# Side-chain changes in a minibinder against the methyltransferase RsmD

A binder at this site on RsmD, the 16S rRNA (guanine(966)-N(2))-methyltransferase from Verrucomicrobiota, has to match a chemically mixed surface. A helix presents acidic, basic and neutral polar groups close together, with a glycine-rich N-terminal loop on one side and strand residues on the other. Covering such a surface displaces water, whose hydrogen bonds the binder must replace.

Target sequence: MRIISGTAGGLSLEVPKTVTRPTQDRVRQAVFSMLGELVPGTHVLDLFAGTGAFGLECLSRGAASAMMVDENKGACDVIRRNLAKTRLTGGIVRHSDVFRLLPLLHRDGKQFDIIFADPPYTHCDADTDFVAKLLTEEPLPALLHAESHLLVESHHFNRETKSWPGWEVLTDRNYGSTRIVWLRKLPHGIESS

Starting binder sequence: GLSPRERLRKLIEKYRRLLEEGASVKEFAEAFDEFYEISDDLPEEDKRKLFSGENGKKQEKIAEAMLDEDNEDNIEEVREAIREQIEILEELLQ

A model of the two together, with the target as the first chain:
Amino acid sequence: MRIISGTAGGLSLEVPKTVTRPTQDRVRQAVFSMLGELVPGTHVLDLFAGTGAFGLECLSRGAASAMMVDENKGACDVIRRNLAKTRLTGGIVRHSDVFRLLPLLHRDGKQFDIIFADPPYTHCDADTDFVAKLLTEEPLPALLHAESHLLVESHHFNRETKSWPGWEVLTDRNYGSTRIVWLRKLPHGIESS
Amino acid sequence: GLSPRERLRKLIEKYRRLLEEGASVKEFAEAFDEFYEISDDLPEEDKRKLFSGENGKKQEKIAEAMLDEDNEDNIEEVREAIREQIEILEELLQ
């Protein structure tokens, strides 16, 4: 596992022992190819951070900040060591249950330009549209500015939902066993059809 | 076992065989994933040569060609990307 590009490009990352299926470098590189020049100057929320690879890559590519959240303390400790090793600035590591943290971030008025979610299998169900759950049962939409971005990586295959009201679908593709859904939040009062 | 650089030489041989045999996009994508696995074991200097600057941009473009591994319409773009990867790796291994 390594940072692919940017100021820390090519540096190796430690992988937490609790991460049994790290995102493949090709899939992560594809995500950042799609994001392109959107990353510099942004505030990023990396939910279910695991290795921290998404948040760390964002920082390496010029994000102003990346909050990397994981419920596992060991994973958080590894992310902190990776931040120190890469000398990246703007990283914030939160040891928390994601679904307990999201309401607190909303209460505190936090907003982000990019939110990434790669939930572990224990939070994914083959019959559940995880994207729809995040958008309807959690305060996640309120954590994004208008025209800001949500990316969801899923290894469970609920393929039925293809659109989400209030969001533009920029990408909804499979990369091997992985589904990537990239949504842009529409301005208030505009609905995606 | 084999050093990371020796594993890259064997991977180049595999890429050439796949080009000669008319491999699928999926077979090329799987072989490209091997490149990432080997690269994790390279010295940091070699990793920076591969993934920083101009080569870093090339690696992003090469990976993009293989994003939809089930889409055979991209086969010529994928074959060109693999030829470029061979050139990059050969330059590294000089």
């Amino acid at each position: 596992m390594r940072i692919i590009s940017g100021t820390a490009g090519g540096l190796s990352l430690e992988v937490p022992k609790t991460v049994t299926r790290p995102t493949q470098d090709r899939v992560r590189q594809a995500v950042f190819s799609m994001l392109g020049e959107l990353v510099p100057g942004t505030h990023v929320l990396d939910l279910f951070a695991g290795t921290g690879a998404f948040g760390l890559e964002c920082l390496s590519r010029g994000a102003a900040s990346a909050m990397m959240v994981d419920e596992n303390k060991g994973a958080c400790d590894v992310i902190r060591r990776n931040l120190a090793k890469t000398r990246l600035t703007g990283g914030i590591v939160r040891h928390s249950d994601v679904f307990r943290l999201l309401p607190l971030l909303h209460r505190d008025g936090k907003q982000f330009d990019i939110i990434f979610a790669d939930p572990p299998y224990t939070h994914c169900d083959a019959d559940t549209d995880f994207v729809a759950k995040l958008l309807t049962e959690e305060p996640l939409p309120a954590l994004l500015h208008a025209e800001s971005h949500l990316l969801v990586e899923s290894h469970h295959f609920n393929r039925e939902t293809k659109s989400w009201p209030g969001w533009e679908v920029l990408t909804d593709r499979n990369y091997g066993s992985t589904r990537i859904v990239w949504l842009r939040k529409l301005p208030h009062g505009i609905e995606s059809s | 076992g084999l050093s990371p650089r020796e594993r890259l030489r064997k991977l180049i041989e595999k890429y050439r065989r796949l080009l000669e045999e008319g491999a699928s996009v999926k077979e090329f994508a799987e072989a490209f994933d091997e490149f990432y696995e080997i690269s994790d074991d390279l010295p940091e200097e070699d990793k920076r040569k591969l993934f920083s600057g101009e080569n870093g941009k090339k690696q992003e473009k090469i990976a993009e060609a293989m994003l939809d591994e089930d889409n055979e319409d991209n086969i010529e773009e994928v074959r060109e990307a693999i030829r470029e990867q061979i050139e990059i790796l050969e330059e590294l291994l000089q």

All structures and effects described here are computed, not measured. The 94-residue binder meets the target mainly through its second, third and fourth helices. Each mutant is made from, and compared with, the current lead, which is initially the starting design. Every change is in the binder.

## E69→S

The E69→S mutant is predicted to bind worse. Binder E69, in the loop after helix 4, forms a salt bridge with target R26 and a hydrogen bond to the backbone of target G176. Serine is shorter and uncharged, so it probably cannot replace the ion pair. The mutant has no reliable placement on the target, and the change is dropped.

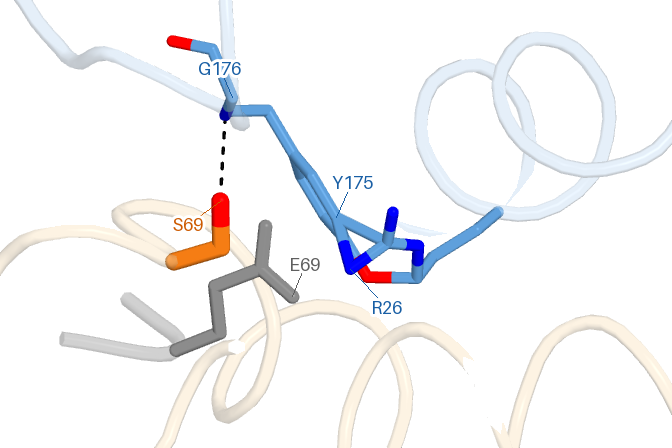
E69→S with target R26, Y175 and G176, showing the old side chain in gray, the new one in orange and target residues in blue. In every panel, a dashed line is a polar contact in that particular model; a bond that most other predictions lack is treated as absent in the text.

## D40→L

The calculation disfavors D40→L. In helix 2, binder D40 hydrogen-bonds to the backbone of target M1 but lies near the like charge of target D25. Leucine removes that repulsion along with the ability to form a side-chain hydrogen bond. The modelled complex becomes uncertain, suggesting that the polar group is worth more than its electrostatic cost. D40 stays.

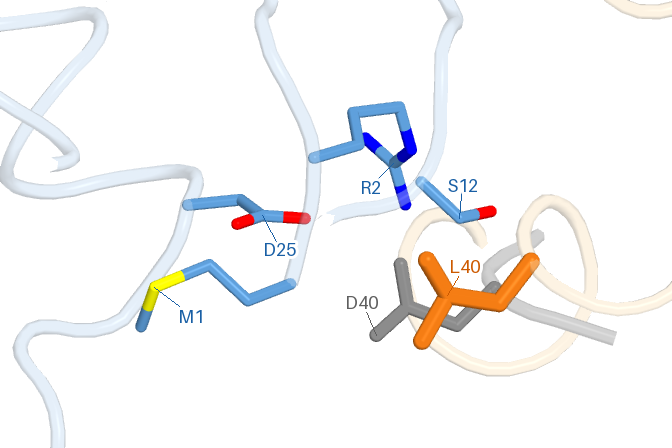
D40→L with target M1, R2, S12 and D25.

## L67→K

With L67→K, the design is predicted to bind worse. Binder L67, in helix 4, rests against target A30 and Y175. Lysine would bring a charge onto this largely nonpolar patch, a plausible reason why no dependable binding arrangement emerges. The leucine is kept.

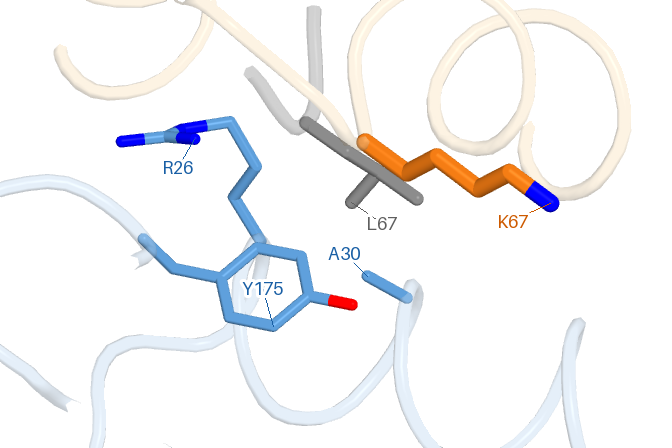
L67→K with target R26, A30 and Y175.

## Y36→W

Y36→W is also disfavored by the calculation. Binder Y36, in helix 2, lies against target D25 and R26 and hydrogen-bonds to target Q29. Tryptophan is bulkier and places its polar group differently, so it may fit these neighbors poorly. Its contacts cannot be assigned with confidence, and the starting design remains the current lead.

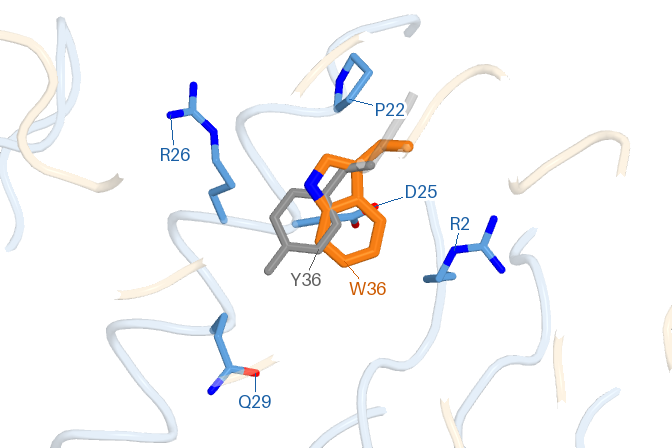
Y36→W with target R2, P22, D25, R26 and Q29.

## E44→Q

The E44→Q mutant is predicted to bind about as well as the current lead. Binder E44, in helix 3, hydrogen-bonds to target S12, whereas glutamine leans on target L11. Neither the charge nor that hydrogen bond appears essential. The change is not carried forward.

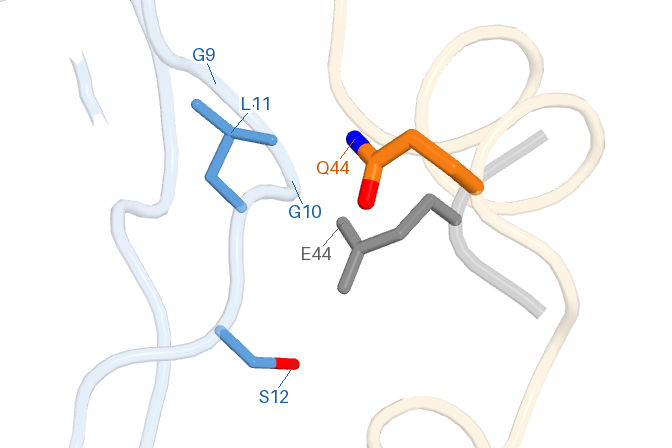
E44→Q with target G9, G10, L11 and S12.

## E60→D

E60→D is predicted to bind far better. Binder E60, in helix 4, contacts target Q29 and forms a salt bridge with target R61. Aspartate keeps both interactions, adds a hydrogen bond to Q29, and engages target S33 through packing and a backbone hydrogen bond.

Elsewhere, binder F51, A63 and E64 gain contact with target I4, A30 and M34, respectively. The hydrogen bonds from binder D40 to target M1 and from binder E69 to target G176 are lost. The shorter acid probably lets helix 4 settle closer to the target while preserving the ion pair. This mutant becomes the current lead.

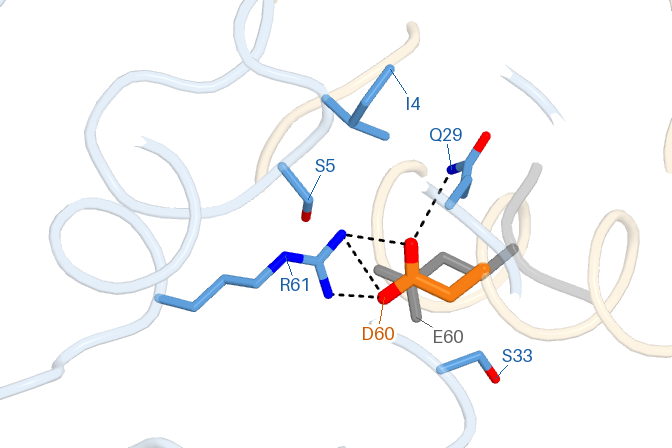
E60→D with target I4, S5, Q29, S33 and R61.

## A29→E + E64→Q

The calculation strongly disfavors A29→E + E64→Q. Binder A29, in helix 2, only grazes target R26, while binder E64, in helix 4, hydrogen-bonds to target S33 and packs against it and M34. The mutant yields no trustworthy complex. Crowding at position 29 or loss of the charge at 64 could be responsible, but the effects cannot be separated. Neither change is kept.

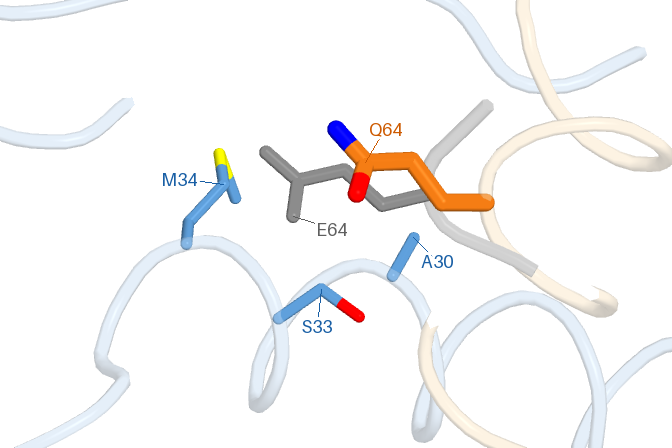
E64→Q with target A30, S33 and M34.

## E64→W + L67→I

The E64→W + L67→I mutant is predicted to bind far worse. Binder W64 contacts target A30, M34 and R173 but gives up the glutamate's hydrogen bond to target S33. Binder L67 spans target V27, A30, M34 and Y175, whereas isoleucine, which branches closer to the backbone, reaches only A30. Binder D60 also loses its backbone hydrogen bond to S33. Polar pairing and nonpolar coverage both suffer, and the pair is discarded.

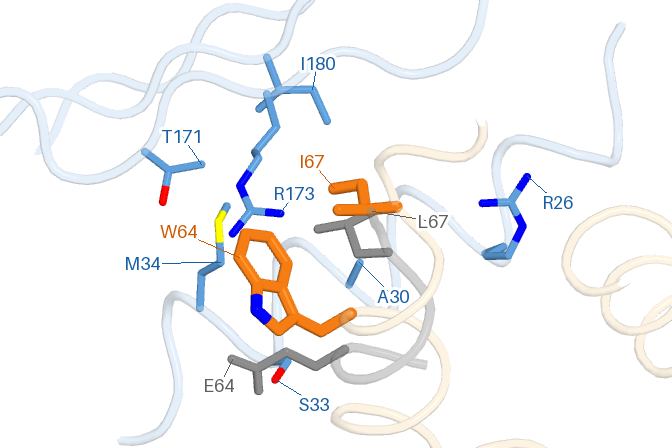
E64→W + L67→I with target R26, A30, S33, M34, T171, R173 and I180.

## E64→W

On its own, E64→W is predicted to bind worse than the current lead. The indole covers target A30, M34, T171 and R173, and binder L67 gains contact with target I180. However, the hydrogen bonds from binder positions 60 and 64 to target S33 are again lost, and the extra packing apparently does not compensate. The penalty is milder than in the double mutant, which suggests that L67→I adds a cost of its own. E64 is retained.

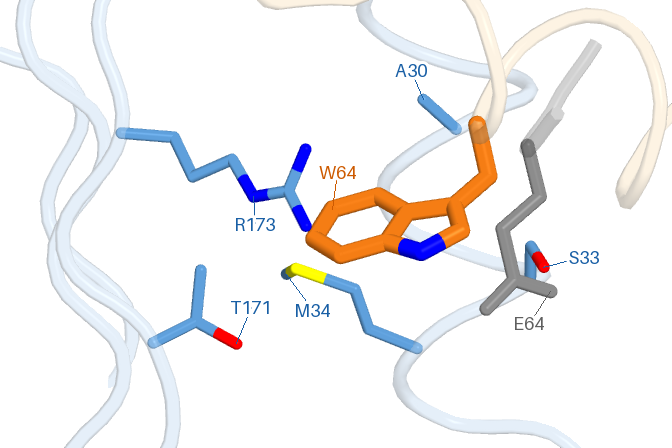
E64→W with target A30, S33, M34, T171 and R173.

## K61→I

K61→I is strongly disfavored by the calculation. Binder position 61, in helix 4, makes only marginal contact with target S33 as either residue, so its direct contacts do not explain the result. The salt bridge between binder D68 and target R173 disappears, which may reflect a disturbance along the helix. The lysine stays.

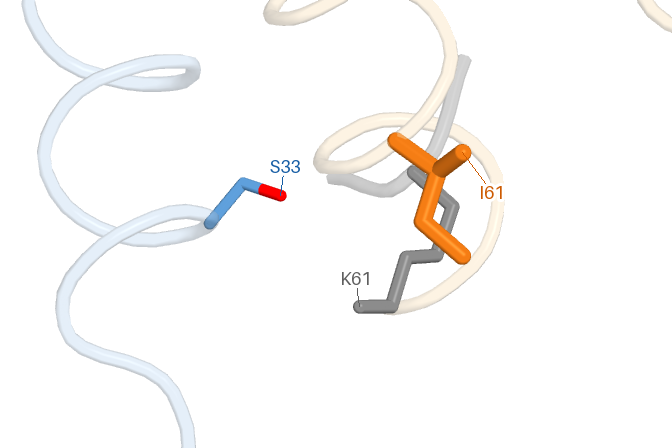
K61→I with target S33.

## R48→T

The design carrying R48→T is predicted to bind far worse. Binder R48, in helix 3, brushes target T7, G9, G10 and L11, while threonine makes no persistent contact. The salt bridge from binder D68 to target R173 is lost here too. Arginine's reach may suit the exposed backbone of this loop, although such light contacts hardly account for the size of the effect. The change is dropped.

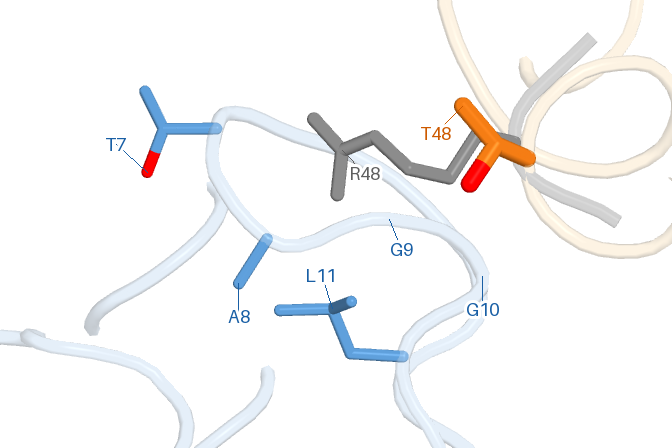
R48→T with target T7, A8, G9, G10 and L11.

## A29→S

The calculation strongly disfavors A29→S. Like alanine, serine at this binder position scarcely meets target R26. Binder E69 gains contacts with target Y175 and G176, but binder E64 loses target M34 and binder L67 loses target V27. A subtle shift of the binder is possible, though the local contacts offer no clear cause. Alanine is kept.

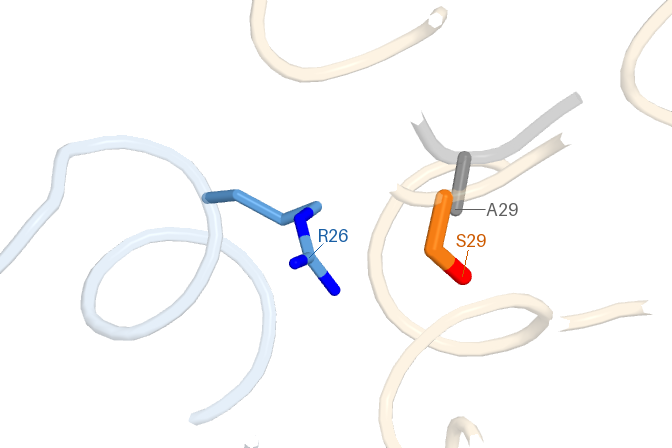
A29→S with target R26.

## Q59→I

Q59→I is predicted to bind worse. In helix 4, isoleucine packs against target Q29, which binder Q59 only skims in the current lead. Meanwhile, binder E44 loses its hydrogen bond to target S12 and binder D68 its salt bridge with target R173. Added nonpolar contact with a polar partner seems to offer little, and the current lead is unchanged.

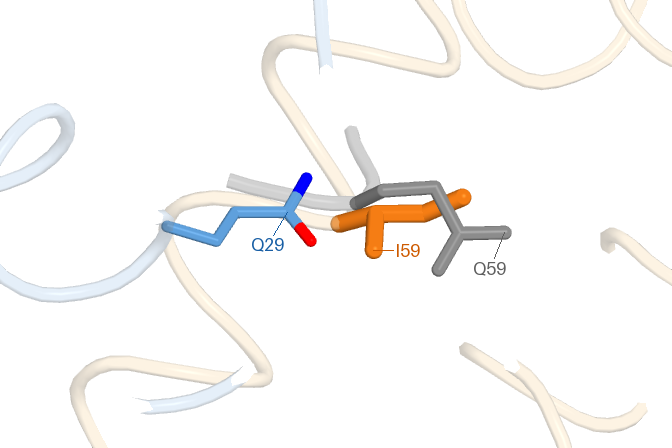
Q59→I with target Q29.

## Y36→N

The calculation favors Y36→N. Binder N36 preserves the tyrosine's backbone hydrogen bond to target R2, its hydrogen bond to target Q29 and its packing on target D25. It gives up contact with target R26 and adds a side-chain hydrogen bond to R2.

Binder A29 now packs on target R26, binder F32 reaches target Q29, and binder K57 forms a salt bridge with target E37. Some contacts are lost, including the hydrogen bond from binder D60 to Q29. Given the tryptophan result, a compact amide appears to suit this polar cluster better than a large ring. The mutant, which also carries E60→D, becomes the current lead.

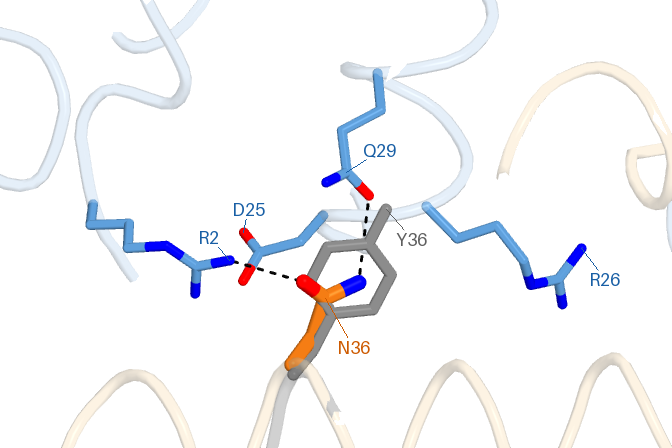
Y36→N with target R2, D25, R26 and Q29.

## N36→D

The N36→D mutant is predicted to bind far worse, and its position on the target is unresolved. Aspartate matches binder N36 in size but lacks the amide's hydrogen-bond donor and would put a negative charge beside target D25. Small size alone therefore seems insufficient, and asparagine stays.

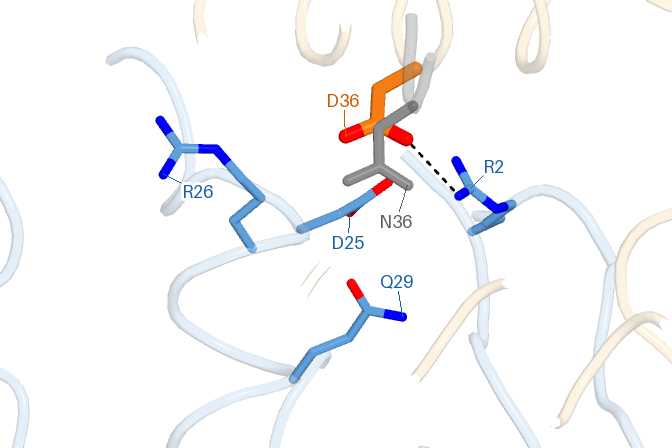
N36→D with target R2, D25, R26 and Q29.

## D60→Y + E69→D

D60→Y + E69→D is strongly disfavored by the calculation. Binder Y60 spreads over target I4, S5, Q29, F32, S33 and R61 and hydrogen-bonds to target E57, but the salt bridge with R61 is gone. Binder D69 keeps the salt bridge with target R26. This makes position 60 the likelier source of the penalty, although neither change is tested alone. Both are dropped.

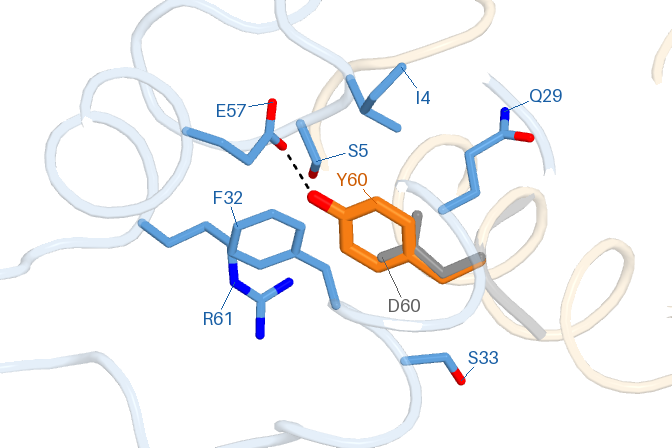
D60→Y with target I4, S5, Q29, F32, S33, E57 and R61.

## D40→E + K47→Y

The D40→E + K47→Y mutant is predicted to bind better. In the current lead, binder D40 again hydrogen-bonds to the backbone of target M1 and forms a salt bridge with target R2. Glutamate keeps the M1 bond, adds packing on M1 and trades the salt bridge for a backbone hydrogen bond to R2, while remaining near target D25. In helix 3, binder K47 contacts target G10 and hydrogen-bonds to target S12. Tyrosine gives up S12 and lies across target R2, I4 and G10.

Binder L42 gains a backbone hydrogen bond to target R2, while binder N36 loses its bonds to that residue. Broader coverage of the target's N-terminus may explain the gain, but neither change can be credited separately. Both are carried forward.

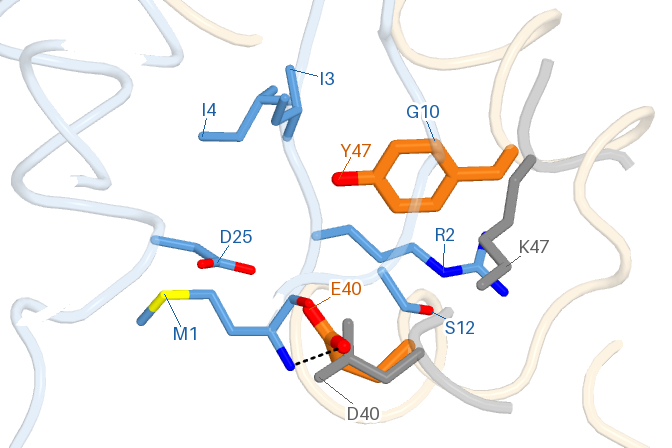
D40→E + K47→Y with target M1, R2, I3, I4, G10, S12 and D25.

## The resulting design

The best design carries Y36→N + D40→E + K47→Y + E60→D. It is predicted to bind far better than the starting design, with a confidently modelled interface.

Final binder sequence: GLSPRERLRKLIEKYRRLLEEGASVKEFAEAFDEFNEISEDLPEEDYRKLFSGENGKKQDKIAEAMLDEDNEDNIEEVREAIREQIEILEELLQ

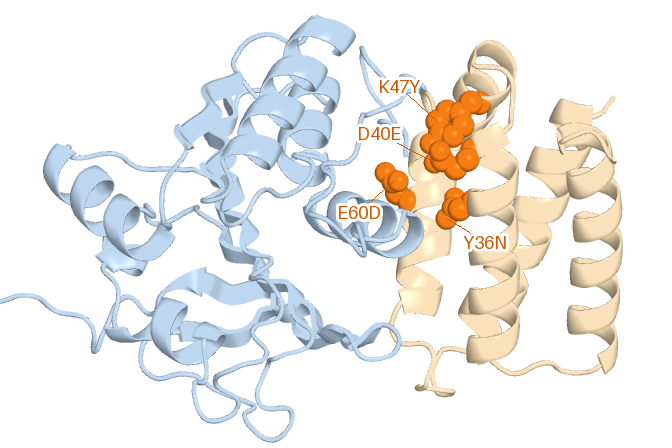
The whole final complex, with the target in pale blue, the binder in pale orange and side chains that differ from the start as orange spheres.

## What the predictions favor at this site

Along the target helix, the predictions favor well-fitted polar side chains. At binder position 60 they prefer a short acid that pairs with target R61 and lies against target Q29 and S33. At 36 they prefer a small neutral amide that hydrogen-bonds to Q29 beside target D25. Binder D33 and E69 pair with target R26, and binder E64 engages target S33 and R173.

Nonpolar contact is favored in specific places. Leucine at binder position 67 covers target V27, A30, Y175 and I180, while binder Y47 and F51 meet target I4. The best design also holds the target's N-terminal loop through backbone hydrogen bonds involving binder E40, L42, R48 and F51.

The calculations argue against tryptophan at binder position 36 or 64, an acid at 36, leucine at 40, isoleucine at 59, lysine at 67 and serine at 69. They also favor keeping binder A29, R48 and K61, even though these residues seem peripheral. At this site, added bulk tends to be disfavored when it comes at the cost of pairing with target S33 or R61.